# Substitutions in a nanobody designed against the UPF0102 protein CVT95_12795

Target, UPF0102 protein CVT95_12795 from Bacteroidota: MIHKQIIGKKGEQLAVDYLISNNYKICHKNWRKGKDEIDIIALEDDFIIFVEVKTRTSDFFGQPESFVNQRKQENMIRAANAYVEEKDIDKEVRFDIISIILSNNKTSLKHIKDAFNALS

Starting nanobody: QVQLQESGGGLVQAGGSLRLSCATSTHTSSKYSIAWFRQAPGKEREFVAVLRLSSGSTDYANSVKNRFTISRDNAKNTVYLQMNSLKPEDTAVYYCAAGNIRFRSVGPPFFPNWGQGTQVTVSS

Structure prediction before any mutation:
Amino acid sequence: MIHKQIIGKKGEQLAVDYLISNNYKICHKNWRKGKDEIDIIALEDDFIIFVEVKTRTSDFFGQPESFVNQRKQENMIRAANAYVEEKDIDKEVRFDIISIILSNNKTSLKHIKDAFNALS
Amino acid sequence: QVQLQESGGGLVQAGGSLRLSCATSTHTSSKYSIAWFRQAPGKEREFVAVLRLSSGSTDYANSVKNRFTISRDNAKNTVYLQMNSLKPEDTAVYYCAAGNIRFRSVGPPFFPNWGQGTQVTVSS
Repeated sequence: MIHKQIIGKKGEQLAVDYLISNNYKICHKNWRKGKDEIDIIALEDDFIIFVEVKTRTSDFFGQPESFVNQRKQENMIRAANAYVEEKDIDKEVRFDIISIILSNNKTSLKHIKDAFNALS
Repeated sequence: QVQLQESGGGLVQAGGSLRLSCATSTHTSSKYSIAWFRQAPGKEREFVAVLRLSSGSTDYANSVKNRFTISRDNAKNTVYLQMNSLKPEDTAVYYCAAGNIRFRSVGPPFFPNWGQGTQVTVSS
């Protein structure tokens, strides 16, 4: 039996493992400020990176892998602002999406860097 | 938590010039981007220009490039928008906004602090 929470936690761990294997330093997981939450906060070179992890069990068509609704983007931007102020971070901010499909025979992962620039 | 106050709006004939001012409530620091946005009746707020205080770098919406200039008076905590060759399409409420310089994007969600706005009206 596959529960939504188990799938989500597996996806988040896969995203963490991927980032570590690609030389990112993990700063926080599931960081919260008020009602806002960031799945993963990581460092790469000159960036502090705020990652949304999207995990699905099917590759059938739906919303694009890079889709994060406007309200979620605003929440992430607010949380990122709070984090860099609180931690006095002196790095450029980037927002990424890691999209994971967990199927019976196959796991696929797509890392979409700088995912919020499509809004400008 | 910077407070922002716009001034300098008014009525001007097409082809004319106007200078907007954005006074900040605190000594400016290198951690801010200061931007101008505008909103015409019935339209969404749109980006006009940004100045990043640490680097001095600027960027402009295509519709205002070569006509508008954003600048700063380092001594007075004031950012200016010089608007030349004004057109009736430039008629809008102009807002000054401040955001964290570490955010390169210029959409409204990236600017948590806003002034009240100043009306600019360009007559034909």

The target site combined a helical surface (E74, I77, A80, N81, V84, E85), a loop (I89, D90, K91) and a strand (E92, V93, F95). The nanobody engaged it mainly through CDR3, with R102 pairing its backbone with target V93, F103 lying between helix and strand, R104 reaching target E92, and N100, P109 and F110 meeting the helical surface. K31 in CDR1 formed a salt bridge with target E85.

Numbering is sequential along each chain and follows no antibody scheme. All structures were computed, so every effect on binding is a prediction and not a measurement. Each step applied substitutions to the running best nanobody, initially the starting design.

## Step 1: N100->P/R104->G

N100 hydrogen-bonded to target N81 and E85, and R104 formed a salt bridge with target E92. The variant was predicted to bind worse and was dropped. It could not be placed reliably on the target. Losing either polar side chain, or changing the loop's flexibility, might have been responsible.

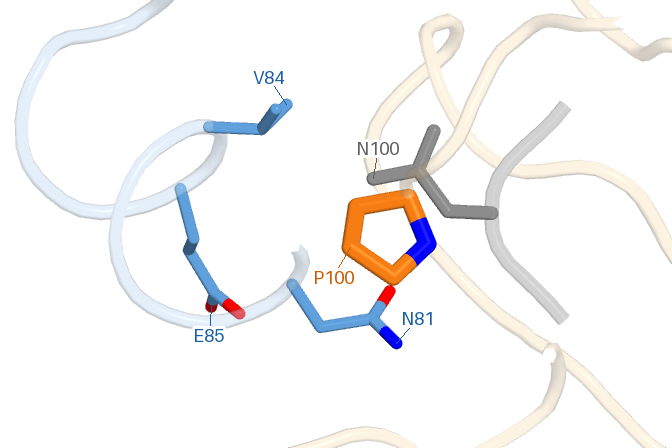
N100->P near target N81, V84 and E85, with the old side chain gray, the new one orange and target residues blue. In every panel, a dashed line is a polar contact in that particular model; some don't hold up in repeat predictions, and the text doesn't count them.

## Step 2: R102->Y

R102 lay against target V84, I89 and K91 and hydrogen-bonded to the I89 backbone. Tyrosine was predicted to improve binding and entered the running best. It kept the backbone bond to V93 and rested on target D90, K91 and E92, suggesting a good fit where the loop meets the strand. Nanobody F103, P109 and P112 also gained packing against the helical surface, while N100 lost its bond to target E85.

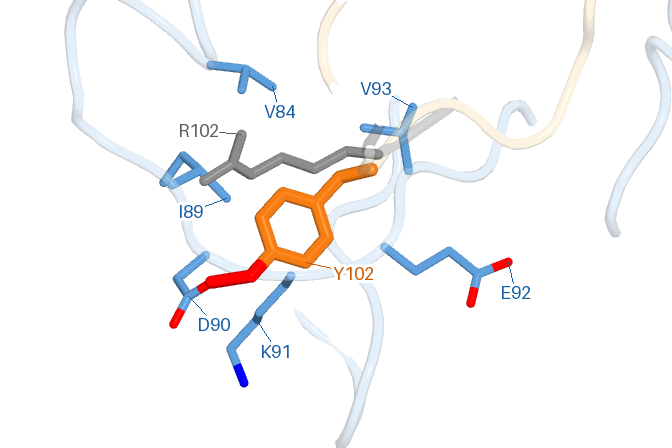
R102->Y beside target V84 and I89 through V93.

## Step 3: Y102->N

Y102 covered target D90, K91 and E92. Asparagine was predicted to be harmless but no improvement, so tyrosine stayed. N102 touched target V84, bonded to the K91 backbone and kept the V93 pairing, although F103 lost contact with target V84. The new hydrogen bond may have compensated for the missing ring.

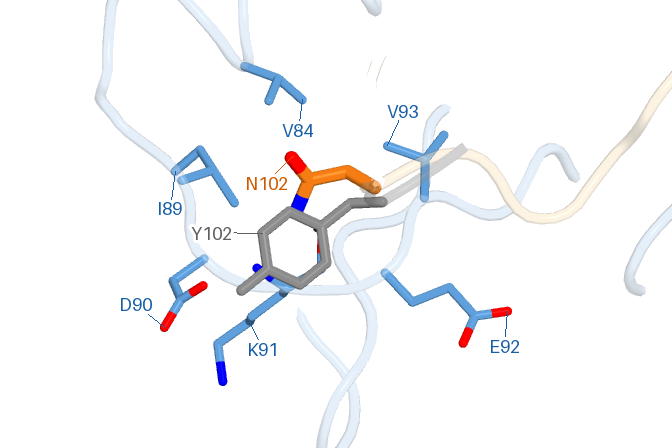
Y102->N with target V84, K91, V93 and their neighbors.

## Step 4: Y102->R/F110->L

Y102 contacted target D90 through V93, and F110 rested on target I77 and L119. The pair gave a far poorer predicted binder and was discarded. No dependable complex emerged. Restoring arginine undid the gain of step 2, and leucine may have added a cost by covering I77 less well than a ring.

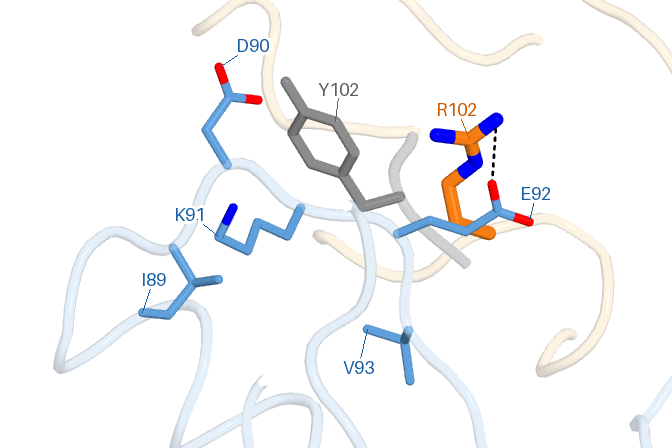
Y102->R next to target I89 through V93.

## Step 5: N100->T

In the running best, N100 only grazed target N81 and V84. Threonine was predicted to impair binding severely, and asparagine was retained. The variant had no well-defined placement, and the light original contacts did not explain so large an effect. A side chain branching close to the backbone may have disturbed the shape of CDR3.

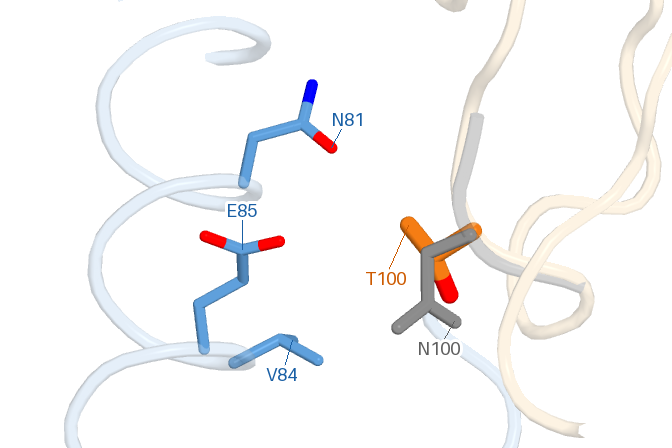
N100->T facing target N81, V84 and E85.

## Step 6: G107->D/F110->S

G107 brushed target L119, while F110 packed against target I77 and L119. By the model, the variant was much less likely to bind, and it was set aside. Its position on the target was unresolved. Serine removed a large nonpolar surface and aspartate put a charge at a flexible loop position; either could have mattered.

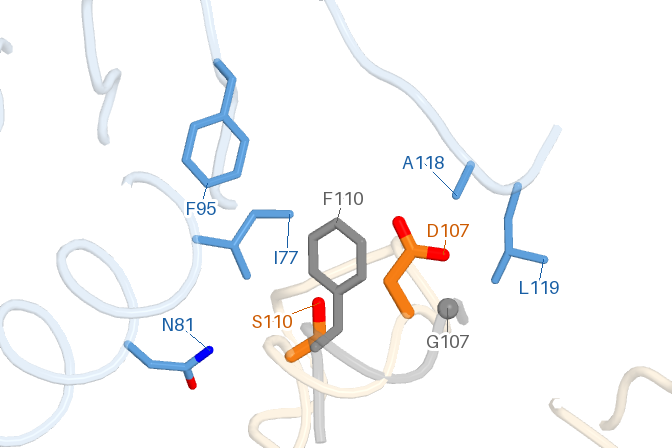
G107->D/F110->S with target I77, N81, F95, A118 and L119.

## Step 7: F110->Y

The F110 ring sat against target I77 and L119. With tyrosine, the nanobody was predicted to bind better and became the running best. Y110 kept the I77 contact, no longer packed against L119 and showed no new hydrogen bond to the target. The contacts did not explain the gain, though a hydroxyl might suit a partly exposed ring.

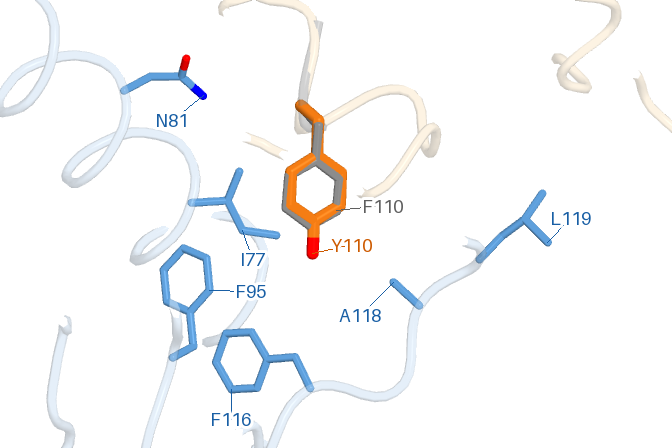
F110->Y among target I77, N81, F95, F116, A118 and L119.

## Step 8: S105->G/P109->A

S105 made glancing contact with target A118, and P109 lay on target E74 and I77. Together the substitutions were predicted to be helpful, and both were carried forward. A109 kept proline's partners, G105 had no persistent contact, and nanobody P112 lost its packing with target N81. Added backbone freedom may have let the loop settle, but neither substitution could be credited alone.

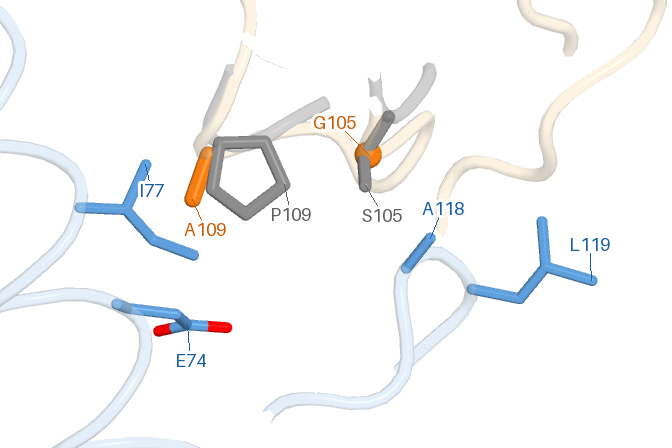
S105->G/P109->A near target E74, I77, A118 and L119.

## Step 9: Y102->V/R104->T

Y102 packed along target D90 to E92 and now hydrogen-bonded to D90, while R104 paired with E92. Predicted binding was about unchanged, and the running best stood. V102 contacted target V84, D90, K91 and V93, and T104 touched E92 without a salt bridge. Nanobody K31 and N100 regained polar contacts with target E85, and N100 packed against V84, possibly offsetting the losses.

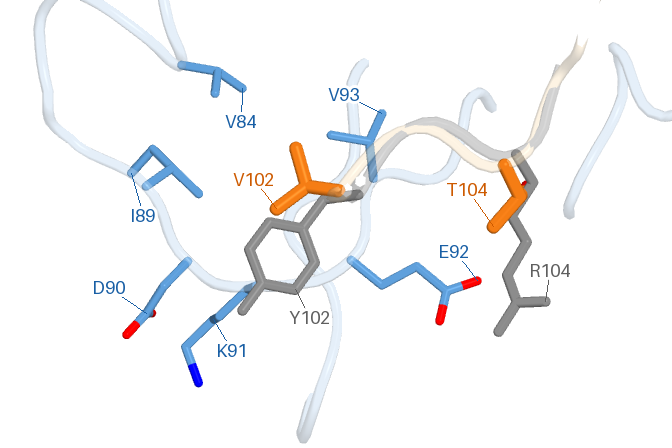
Y102->V/R104->T beside target V84 and I89 through V93.

## Step 10: G105->L/V106->I

Neither G105 nor V106 touched the target consistently. The variant was predicted to bind far worse and was not kept. L105 reached target F116 and N117, nanobody P112 returned to target N81, and I106 still lacked a stable partner. The added contacts did not account for the decline; the loop may have needed glycine's flexibility or tolerated the extra bulk poorly.

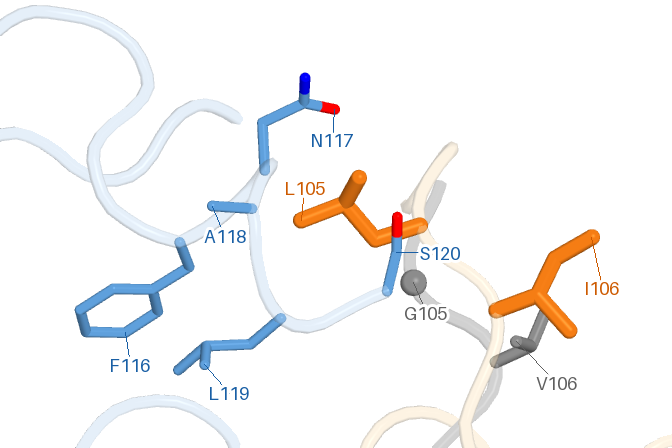
G105->L/V106->I alongside target F116 through S120.

## Step 11: F103->L/Y110->F

F103 nestled among target A80, N81, V84, V93 and F95, and Y110 lay on target I77. This combination was predicted to be harmful and was dropped. L103 reached only N81 and V93, while F110 kept I77 and nanobody K31 regained its salt bridge with target E85. Leucine probably underfilled the pocket, although reversing step 7 could also explain the loss.

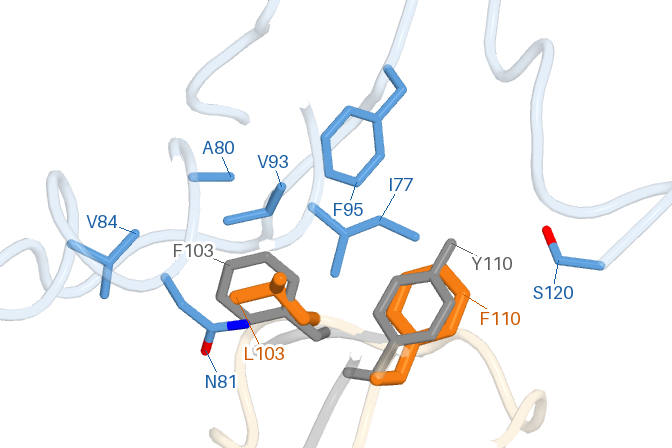
F103->L/Y110->F with target I77, A80, N81, V84, V93 and F95.

## Step 12: R104->F/Y110->E

R104 formed its salt bridge with target E92, and Y110 covered target I77. The result was a much poorer predicted binder, leaving the running best in place. No reliable binding arrangement was found. Plausible causes were the lost charge pairing and a carboxylate where a ring had met nonpolar I77.

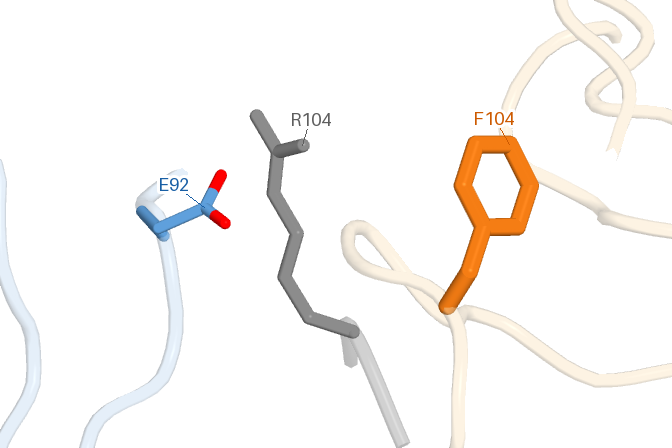
R104->F near target E92, with the variant overlaid on the earlier design's pose.

## Step 13: I101->V/Y102->V

I101 had no lasting target contact, whereas Y102 lay along target D90 to E92 and hydrogen-bonded to D90. The two valines were predicted to improve binding and joined the running best. V102 preserved the V93 backbone bond and packed against target V84, D90, K91 and V93, and nanobody N100 also met V84. Valine may have suited this nonpolar surface, but it was never tested alone, and V101 could have helped indirectly.

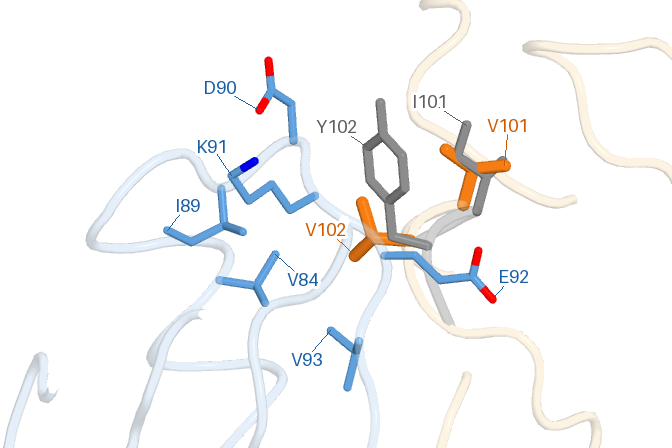
I101->V/Y102->V with target V84 and I89 through V93.

## Step 14: F103->W

F103 occupied the pocket lined by target A80, N81, V84, V93 and F95. Tryptophan made the nanobody far less likely to bind, by the model, and was rejected. W103 kept those partners and added a hydrogen bond to N81, but the nanobody shifted. V102 lost target K91 and its backbone bond to V93, and R104 lost its packing against target E92. The larger ring apparently pushed its neighbors off the strand.

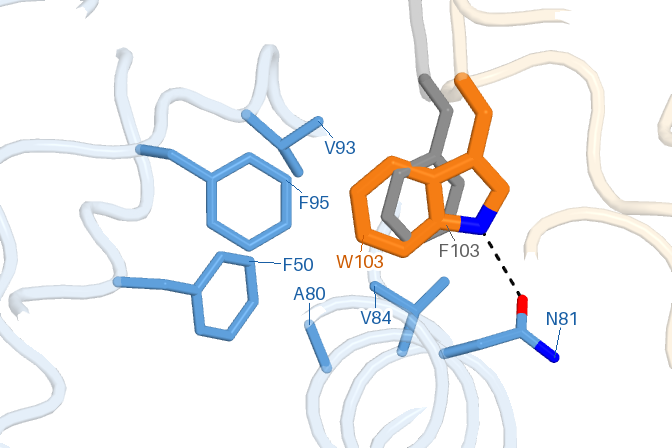
F103->W among target F50, A80, N81, V84, V93 and F95.

## Step 15: R104->K/A109->W

R104 was paired with target E92, and A109 touched target E74 and I77. Changing both was predicted to impair binding, so neither change was kept. K104 maintained the salt bridge and W109 had alanine's partners, leaving the decline unexplained by contacts. Tryptophan's bulk or lysine's different geometry might have been unfavorable.

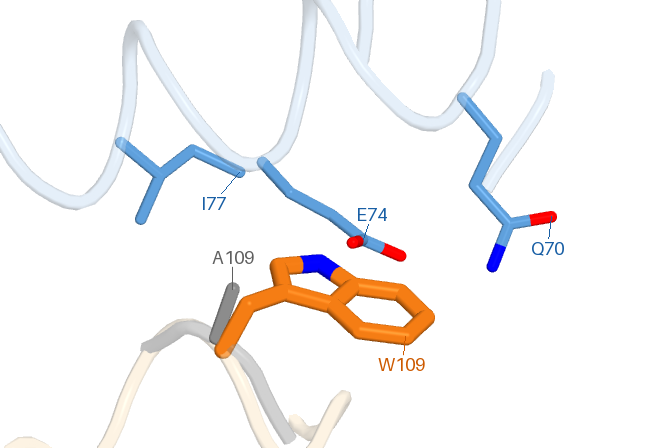
A109->W beside target Q70, E74 and I77.

## Step 16: V102->F/A109->L

V102 rested on target V84, D90, K91 and V93, and A109 on target E74 and I77. Predicted to bind far worse, the variant was discarded. F102 kept the backbone bond but traded packing against V84 and V93 for E92. L109 lost target I77, and N100 lost target V84. Reduced nonpolar contact was a possible cause, although the similar Y102 ring had been tolerated earlier.

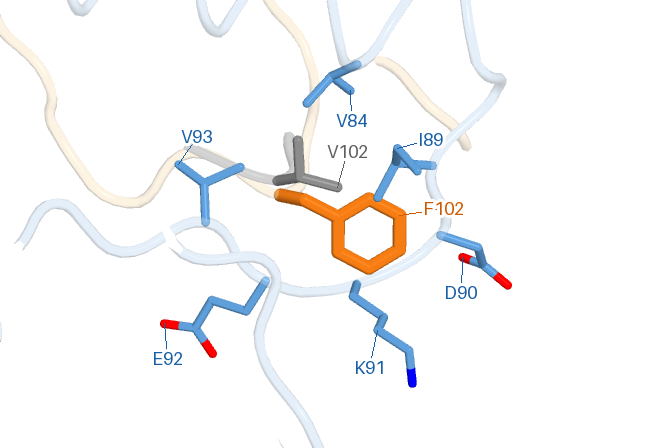
V102->F near target V84 and I89 through V93.

## Step 17: V102->D/Y110->W

V102 sat between target V84, V93 and the adjoining loop, while Y110 contacted target I77. The substitutions were predicted to be very harmful and were not adopted. The model yielded no trustworthy complex. Aspartate may have been repelled by target D90 and E92, or tryptophan may have been too large for its position.

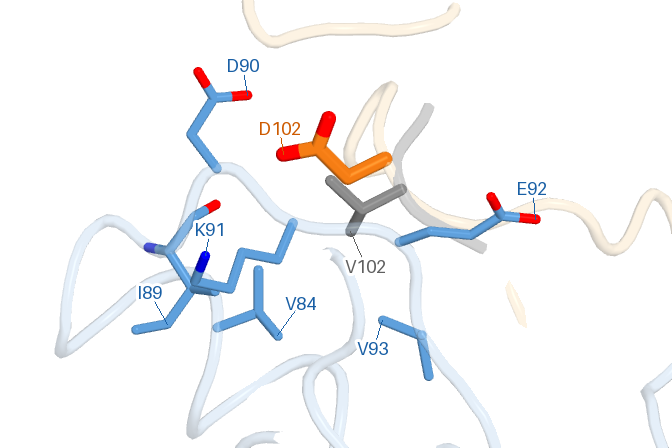
V102->D with target V84, D90, E92 and their neighbors.

## Step 18: Y110->H

Y110 lay against target I77. Histidine gave a poorer predicted binder, and tyrosine remained. H110 still touched I77, but its smaller, more polar ring probably covered that nonpolar side chain less effectively.

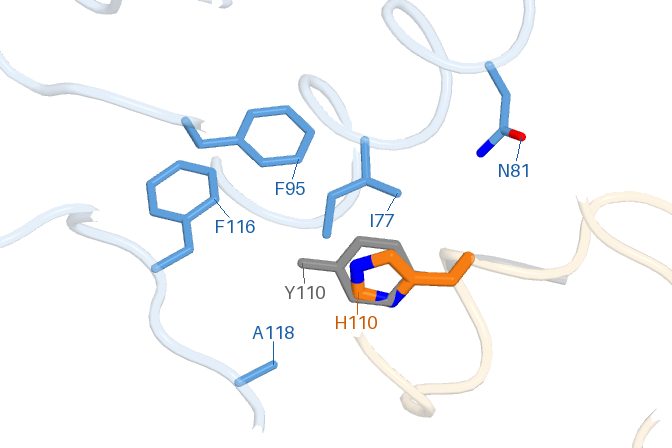
Y110->H among target I77, N81, F95, F116 and A118.

## The final design: I101->V/R102->V/S105->G/P109->A/F110->Y

The overall best design came from step 13: QVQLQESGGGLVQAGGSLRLSCATSTHTSSKYSIAWFRQAPGKEREFVAVLRLSSGSTDYANSVKNRFTISRDNAKNTVYLQMNSLKPEDTAVYYCAAGNVVFRGVGPAYFPNWGQGTQVTVSS

It was predicted to bind far better than the starting nanobody, and its interface was modeled with confidence. Around the central CDR3 contacts, this model showed K31 paired with target E85 and P112 against target N81.

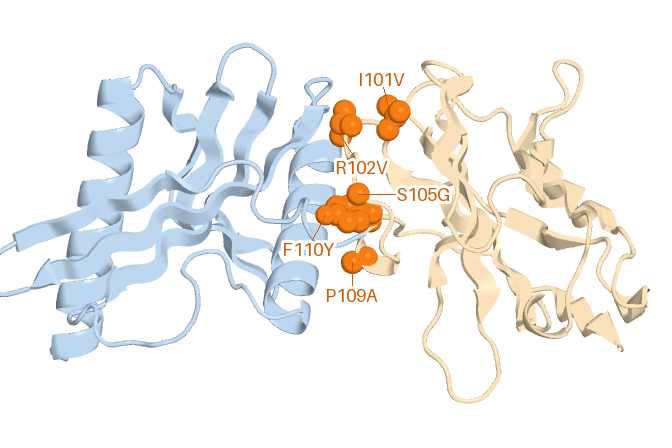
The final complex, with the target pale blue, the nanobody pale orange and side chains that differ from the start as orange spheres.

## What the predictions favored at this site

The predictions favored an interface centered on nanobody F103, in the pocket formed by target A80, N81, V84, V93 and F95, with residue 102 bonded to the V93 backbone. Position 102 accepted tyrosine, asparagine or valine, and the best design paired V102 with V101. R104 supplied a salt bridge to target E92, though threonine was tolerated when introduced with V102.

Against target I77, the model preferred a six-membered aromatic ring at nanobody position 110, with tyrosine ahead of phenylalanine. It also favored the small residues G105 and A109 together, and retaining N100 despite its modest contacts.

The predictions argued directly against threonine at 100, tryptophan at 103 and histidine at 110. Less certainly, because they appeared only in pairs, they disfavored bulky residues at 105 or 109, aspartate at 102, leucine at 103, and tryptophan or nonaromatic residues at 110. Overall, side chains that appeared to preserve the loop's fit and its pairing with the target strand fared better than larger ones that merely added contacts.